The surface this binder covers lies where the two ends of its target meet: a helix near the start of the chain and another at its end display a patch rich in aromatic side chains. The target is profilin from Calanoida, and the binder is a nanobody.

Target sequence: MSWQQYVDTQMIQKQMSKAAIAGQDGSIWAKSNGFNLTPDEVKKILDSYNDPSILASGGINIEGRKYFFLSGTDDVIRGKQGKGGVHLVKTTQTLLIGIYEEPMAPAQAATITESLGEYLKGFGY

Starting nanobody: QVQLVESGGGLVQAGGSLTLSCVASGRTFSILVMGWFRQAPGKEREFVAAISWDFGFTNYADSVKGRFTISRDDAKNTVYLQMNSLKPEETAVYYCAAMEYVGAPSRPSNYDYWGQGTQVTVSS

The two are predicted to dock like this:
């Protein structure tokens, strides 16, 4: 099973609008069709885990769109745009990126993205 | 539906070895992880080992690391647990489990299907 199958079966089939798995060097290992995520956007998200002031001043930029920073932990960052948002999970070797829109609630997006994150962390990824 | 059947349990002397097998049948294409758990009398079910079906990644409980090896045979839909240097405190019912929806491999509540268990008794 490929990284693409994880994106497709564990995120998109569970009704995330767009999704990706990226390495912590900013490389994109897999992404959903039509998700215009760039490596530069991934790198800036990873930097924000080390410097949260980036989030307070600039929000979270994905596909050239700004998501309003809601909250974060060492591993989880949440952003909002209208009634949709983004759930970001940093694992040992990856960054998981989940975009959700109506009718998905933020808690559903968190469960989907964080369950995959716990799976990867449990196997050293 | 997935059905799991364990075999290979029995009585063994301390320091000895056993190999457990778990055969999966039914909708096996949906399985992402196979795991082994064990439960001793009066204790909670505890994680032993897990293997991801797609990548072959493994995770072991600290107490068994270096002594137990989990492996798989895709053609037979079978997972194995090789247990070496067995200790009396490892006497338990050993359960095979399968995960269809991703989550932490060490957490029993993340596993969707369970076998009936096989008894392992390690004599001193």

Residues are numbered sequentially along each chain, not by an antibody scheme. All structures and effects on binding here come from prediction, not from experiment.

At the outset, the nanobody's CDR1 loop touches profilin's Met1, Tyr119 and Phe123. CDR2 spreads from Met1, Trp3 and Tyr6 across to Gly122, Phe123 and Tyr125, while CDR3 meets Gln10, Leu116, Tyr119, Gly122 and Phe123. Every swap is made in the nanobody, and each variant is compared with the working design, the best one so far.

What is modeled first is arginine in place of Ser52 with tyrosine in place of Phe55, both in CDR2, and the pair appears to impair binding. Ser52 sits against profilin's Phe123, and Phe55 against its Trp3 and Tyr6. The variant has no reliable pose. A long, charged arginine may not fit where serine did, but the two effects cannot be separated.

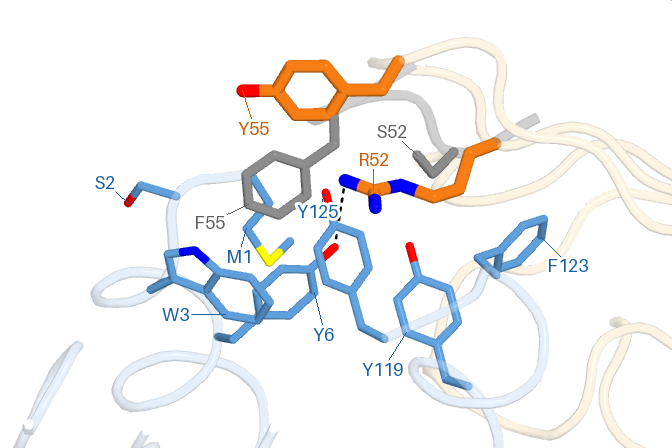
Arginine at 52 and tyrosine at 55 near profilin's Trp3, Tyr6 and Phe123, with old side chains gray, new ones orange and target residues blue. The close-ups each come from a single predicted structure, whose polar contacts are dashed; a bond that most other predictions lack is treated as absent in the text.

Lysine in place of Val33, in CDR1, is predicted to hurt binding badly. The valine rests on the target's Tyr119 and Phe123, and with lysine the complex cannot be placed with confidence. These rings probably suit a compact, nonpolar neighbor better than a long, charged one.

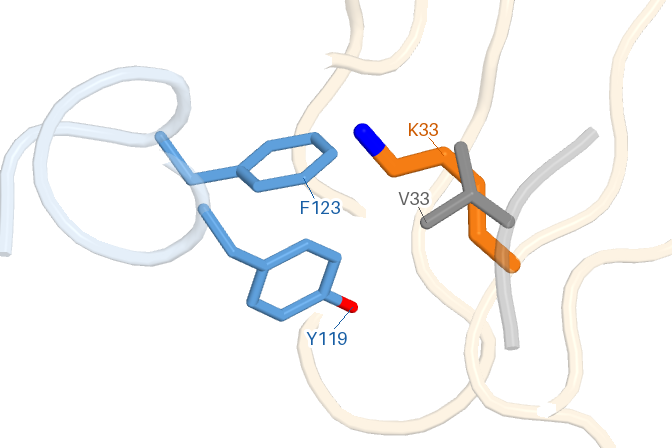
Lysine in place of Val33, beside profilin's Tyr119 and Phe123.

Should asparagine go in place of Asp54 in CDR2, and serine in place of Gly103 in CDR3, recognition of the target is expected to improve. Asn54 still touches profilin's Met1 but gives up the aspartate's packing and hydrogen bond with Tyr6. Ser103 hydrogen bonds to the target's Glu118, which glycine only grazed. Nearby, the nanobody's Ser52 gains contact with Tyr119 and its Leu32 leaves Met1. Either the new bond or the removal of a charge could be responsible, and both swaps enter the working design.

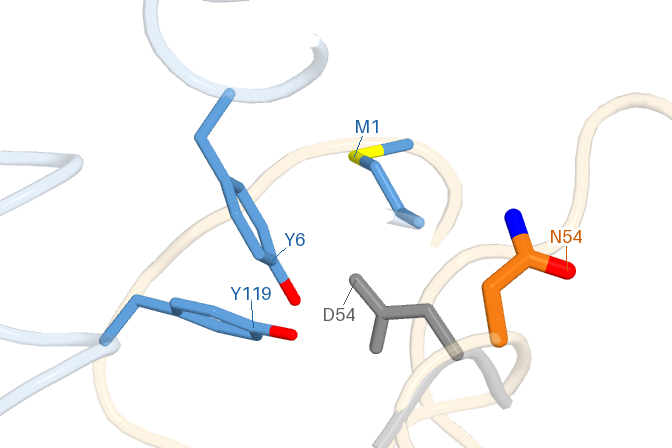
Asparagine in place of Asp54, near profilin's Met1, Tyr6 and Tyr119.

Next comes phenylalanine in place of Val102 with glutamate in place of Ser103, and this CDR3 pair appears to impair binding severely. Phe102 keeps valine's contacts with the target's Gln10, Leu116 and Tyr119 and adds Tyr6. Glu103 touches and hydrogen bonds to profilin's Ser115, whereas serine bonded to Glu118. The added contacts do not explain the result, though a crowded ring or repulsion from Glu118 might.

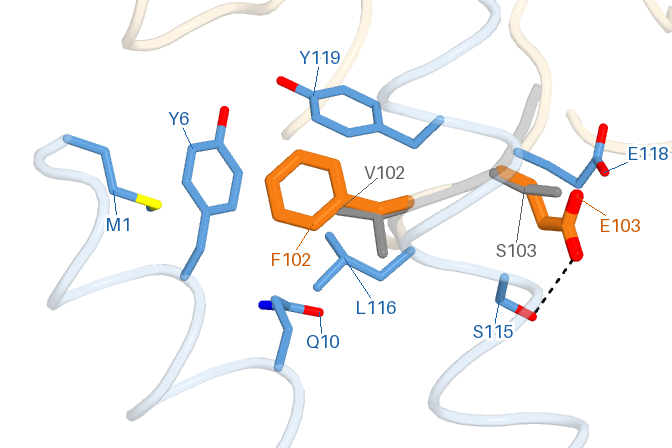
Phenylalanine at 102 and glutamate at 103, with profilin's Tyr6, Gln10, Ser115, Leu116, Glu118 and Tyr119.

Leucine in place of Tyr101, also in CDR3, is predicted to hurt binding. Both side chains merely brush the target's Lys14, so the contacts offer no explanation.

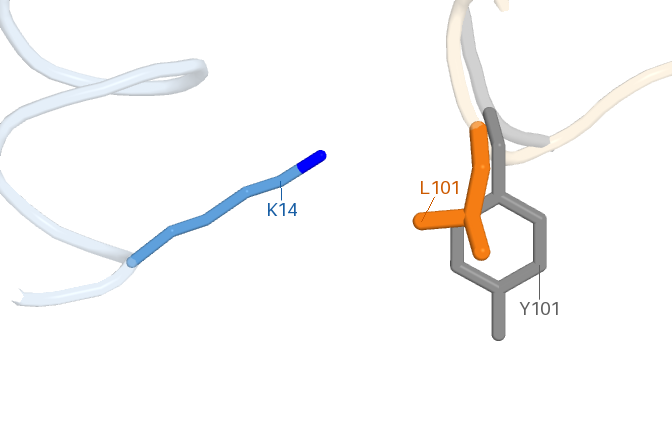
Leucine in place of Tyr101, near profilin's Lys14.

Should glutamine go in place of Val102, recognition is expected to deteriorate sharply. Valine nestles among profilin's Gln10, Leu116 and Tyr119, while the glutamine variant finds no dependable pose. Together with the phenylalanine variant, this suggests a spot suited to something both small and hydrophobic.

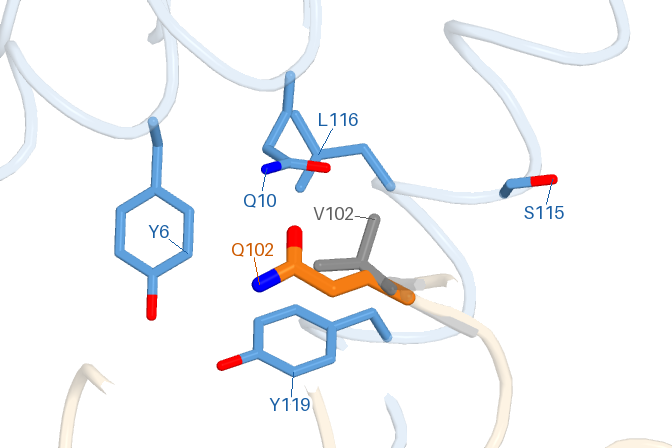
Glutamine in place of Val102, among profilin's Gln10, Leu116 and Tyr119.

The model now takes leucine in place of Phe29 in CDR1, with leucine in place of Trp53 and threonine in place of Phe57 in CDR2, and the trio appears to enhance binding. Positions 29 and 53 make no lasting contact with profilin before or after. Phe57 lay against the target's Trp3, Phe123 and Tyr125; Thr57 instead hydrogen bonds to the backbone of Phe123.

The neighbors adjust too. Ser52 gains a hydrogen bond to profilin's Tyr119, Asn54 gains one to the backbone of Met1, and Leu32 returns to Met1, while Phe55 lets go of Met1 and Asn59 stops packing against Phe123. A smaller residue at 57 may let the loop settle, although this variant alone cannot assign credit. All three swaps are kept.

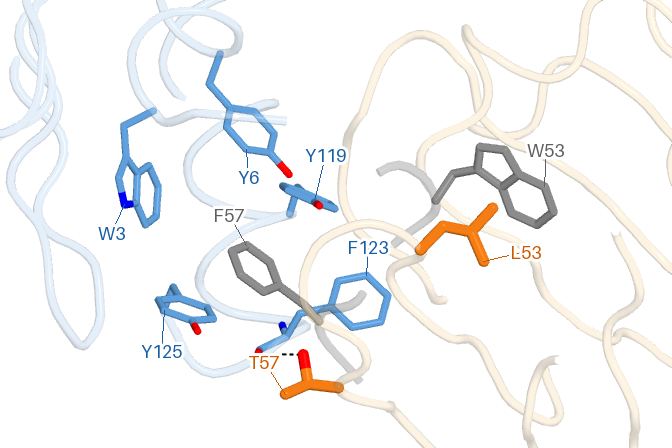
Threonine at 57 and leucine at 53, with profilin's Trp3, Tyr6, Tyr119, Phe123 and Tyr125.

Serine in place of Leu32, threonine in place of Ala50 and proline in place of Ser52 are together predicted to hurt binding greatly. Leu32 touched the target's Met1, the other two met Phe123, and Ser52 also packed against and bonded to Tyr119. No trustworthy pose emerges. Proline cannot supply that bond and may distort CDR2, but any of the three could be at fault.

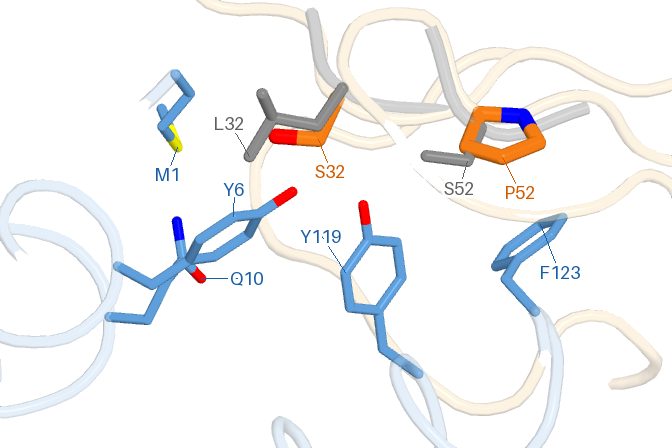
Serine at 32 and proline at 52, laid onto the earlier design's pose near profilin's Met1, Tyr119 and Phe123.

Should aspartate go in place of Leu32, leucine in place of Ala50 and tyrosine in place of Ile51, recognition is expected to deteriorate steeply. The placement is again uncertain. The variant puts a charge where leucine met profilin's Met1 and adds bulk near Phe123, which Ala50 touched and Ile51 only skimmed. Either could plausibly disturb the fit.

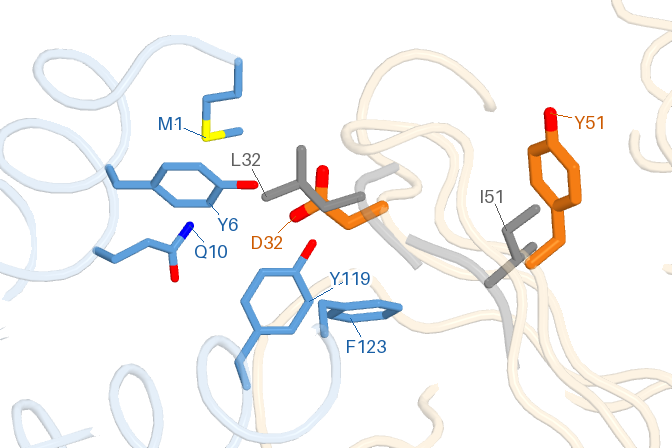
Aspartate at 32 and tyrosine at 51, near profilin's Met1, Tyr119 and Phe123.

Modeled on its own, serine in place of Ala50 appears to impair binding severely. Alanine's methyl group meets the target's Phe123, and adding just a hydroxyl leaves no convincing pose. Since the threonine and leucine variants also fared poorly, this CDR2 position may tolerate neither polarity nor bulk.

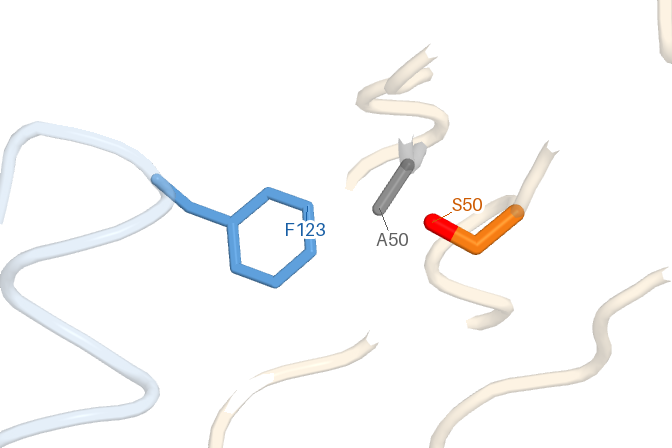
Serine in place of Ala50, beside profilin's Phe123.

Serine in place of Leu32 with valine in place of Asn59 is predicted to hurt binding. Where leucine packed against profilin's Met1, serine hardly reaches Met1 or Tyr119. Val59, in CDR2, touches the target's Phe123 but cannot make asparagine's hydrogen bond to the Gly122 backbone, and Ala50 slips off Phe123. The new nonpolar contact seems not to repay these losses.

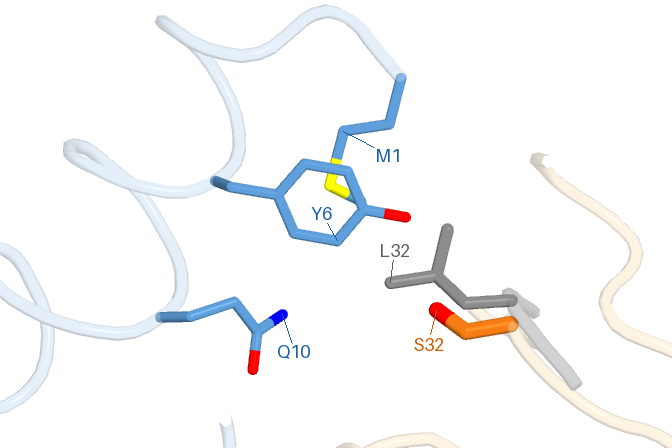
Serine in place of Leu32, near profilin's Met1, Tyr6 and Gln10.

Should proline go in place of Phe55, histidine in place of Ser103 and tryptophan in place of Pro105, recognition is expected to fall off sharply. In the working design, Phe55 is surrounded by profilin's Trp3, Tyr6, Tyr119, Leu120 and Tyr125, Ser103 now rests on Ser115, and Pro105 covers Gly122 and Phe123. The variant cannot be positioned reliably. Taking the ring out of that hydrophobic pocket is a likely cost, though both CDR3 swaps also add bulk.

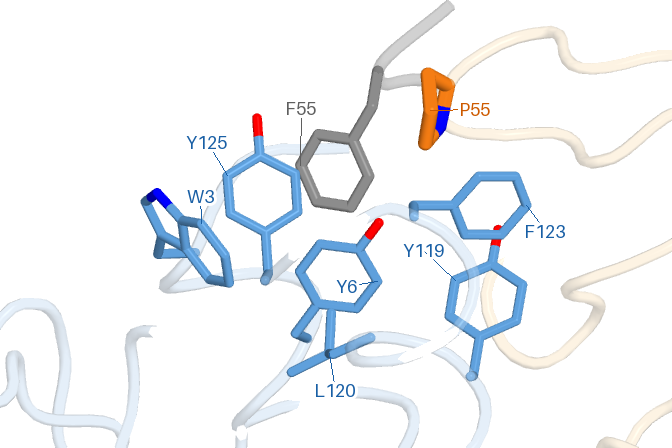
Proline in place of Phe55, among profilin's Trp3, Tyr6, Tyr119, Leu120 and Tyr125.

Here the model has phenylalanine in place of Ser103 and leucine in place of Ala104, and the pair appears to impair binding greatly. The original CDR3 residues lie against the target's Ser115 and Glu118, and their replacements yield no settled pose. Large, greasy side chains probably suit this polar stretch of helix poorly.

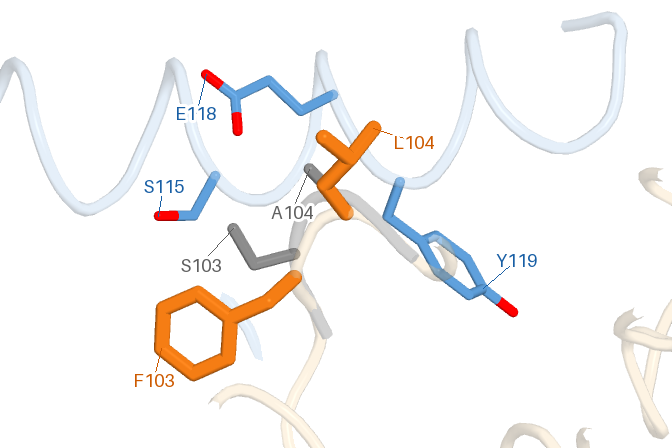
Phenylalanine at 103 and leucine at 104, near profilin's Ser115, Glu118 and Tyr119.

Tyrosine in place of Phe55, isoleucine in place of Thr58 and leucine in place of Asn59, all in CDR2, are predicted to hurt binding badly. Tyr55 keeps contact with profilin's Tyr6 but leaves the rest of the pocket, touching Gln5 and hydrogen bonding to Thr9 and Gln10. Position 58 remains marginal, and Leu59 trades the bond to the target's Gly122 for packing on Phe123.

The nanobody's Leu32 and Asn54 both lose Met1, while Thr57 picks up Met1 and Phe123 and Val102 picks up Ser115. Tyrosine's hydroxyl may favor polar partners outside the pocket, shifting the binder, but its part is not isolated.

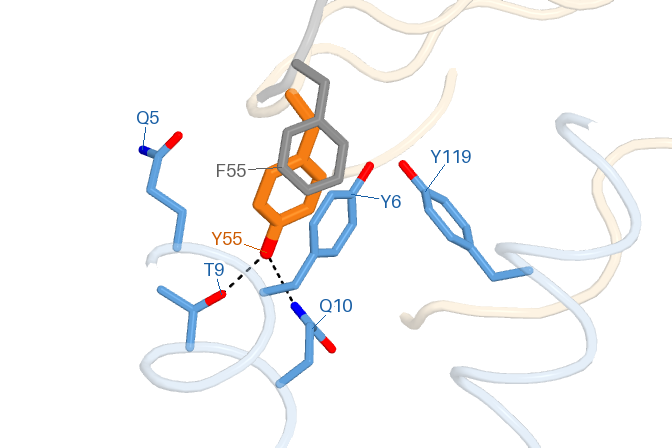
Tyrosine in place of Phe55 near profilin's Gln5, Tyr6, Thr9 and Gln10, with the old binder laid onto the new pose.

Should phenylalanine go back in place of Thr57, recognition is expected to deteriorate. The ring regains profilin's Trp3, Phe123 and Tyr125 but forfeits the bond to the Phe123 backbone. Phe55 loses the target's Tyr119 and touches Ser2, Asn59 packs against Phe123 again, and both Leu32 and the hydrogen bond from Asn54 let go of Met1. This lone reversal shows that threonine itself is favored here, perhaps because it leaves Phe55 room to seat.

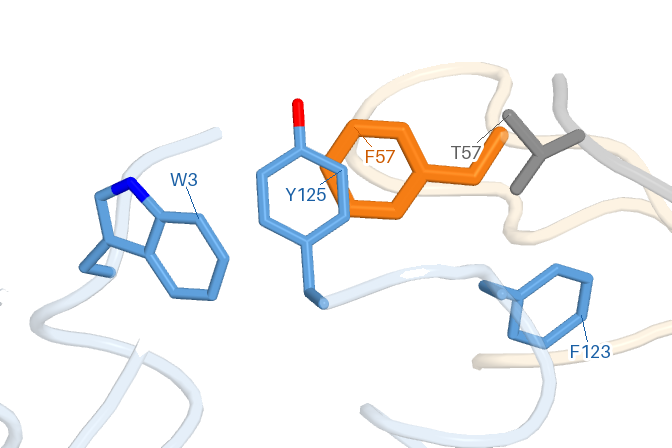
Phenylalanine in place of Thr57, against profilin's Trp3, Phe123 and Tyr125.

What is modeled in this case is isoleucine in place of Leu32, leucine in place of Thr57 and aspartate in place of Asn59, and it appears to impair binding severely. Ile32 touches profilin's Tyr119 instead of Met1. Leu57 meets the target's Phe123 and Tyr125, and Asp59 meets Phe123, but both backbone hydrogen bonds are gone. Phe55 also loses Tyr119, Leu120 and Tyr125, which fits the idea that bulk at 57 unsettles it, without proving it.

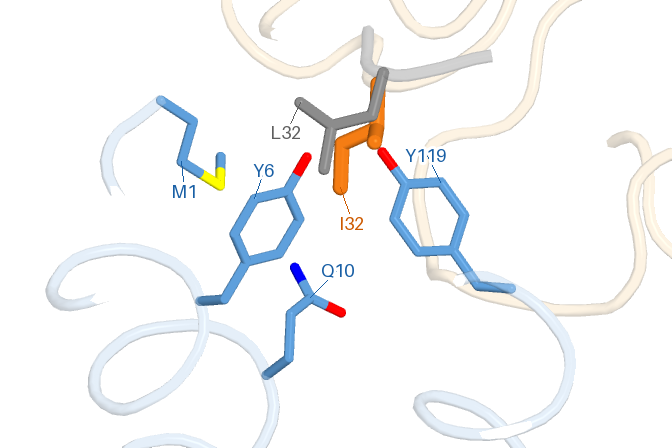
Isoleucine in place of Leu32, near profilin's Met1, Tyr6 and Tyr119.

Leucine in place of Pro105, in CDR3, is predicted to help binding. It covers the same target residues, Gly122 and Phe123, while Leu32's contact with Met1, Ala50's with Phe123 and Asn54's bond to the Met1 backbone all drop away. The contacts therefore do not account for the gain; leucine may simply fit the surface more closely or free the loop. It joins the working design.

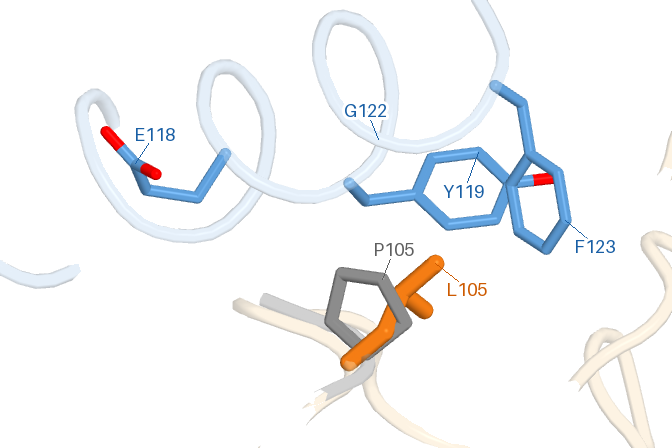
Leucine in place of Pro105, over profilin's Gly122 and Phe123.

Should tyrosine go in place of Val33, recognition is expected to deteriorate sharply. Valine's seat on profilin's Tyr119 and Phe123 gives way to an unresolved pose. As with lysine, the likely trouble is too much side chain for the space.

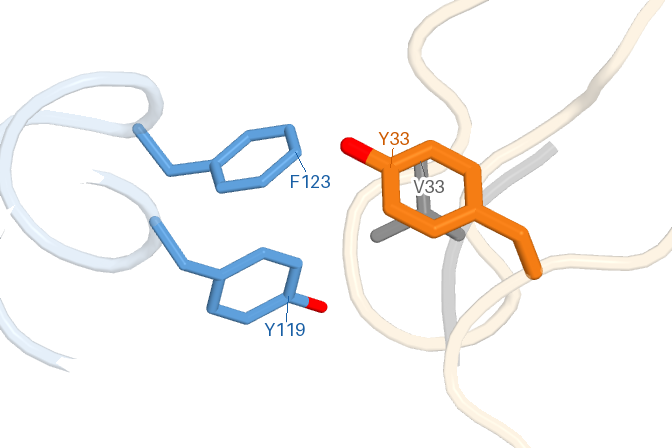
Tyrosine in place of Val33, beside profilin's Tyr119 and Phe123.

The best design overall carries Leu29, Leu53, Asn54, Thr57, Ser103 and Leu105. It is predicted to bind far better than the starting nanobody, and its interface is modeled with confidence.

Final nanobody: QVQLVESGGGLVQAGGSLTLSCVASGRTLSILVMGWFRQAPGKEREFVAAISLNFGTTNYADSVKGRFTISRDDAKNTVYLQMNSLKPEETAVYYCAAMEYVSALSRPSNYDYWGQGTQVTVSS

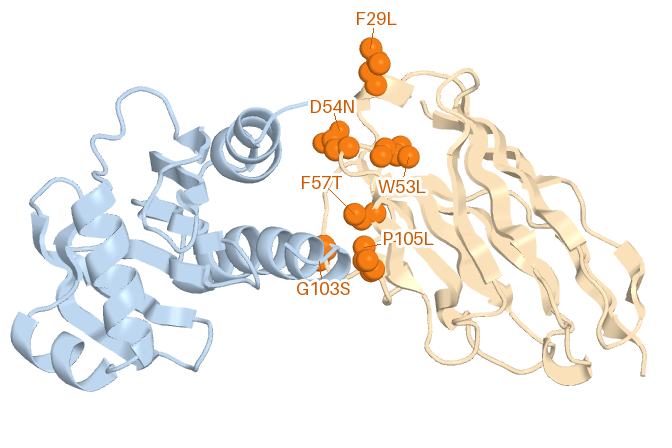
The whole final complex, with profilin pale blue, the nanobody pale orange and the side chains that differ from the start as orange spheres.

The predictions favor a binder that meets profilin's aromatic patch with closely fitting nonpolar side chains. In the final model, the nanobody's Phe55 fills the pocket of Trp3, Tyr6, Tyr119, Leu120 and Tyr125. Val33 sits on the target's Tyr119 and Phe123, Val102 on Gln10, Leu116 and Tyr119, Leu105 on Gly122 and Phe123, and Leu32 on Tyr6. Alanine is preferred at binder position 50 and tyrosine at 101, where it now rests on profilin's Lys14.

Around that core, the predictions favor small, uncharged polar residues. The nanobody's Ser52 hydrogen bonds to Tyr119, Asn54 to Gln5 and Tyr6, Asn59 to the Gly122 backbone and Ser103 to Ser115, while the CDR3 backbone at 100 and 102 bonds to Gln10. Thr57 stays compact against the target's Phe123.

They disfavor longer or bulkier side chains at binder positions 33 and 102, a hydroxyl at 50 and a ring at 57. On the weaker evidence of combined swaps, it also seems best to avoid replacing Phe55, enlarging 103 and 104, or trading the hydrogen bond at 59 for more nonpolar contact.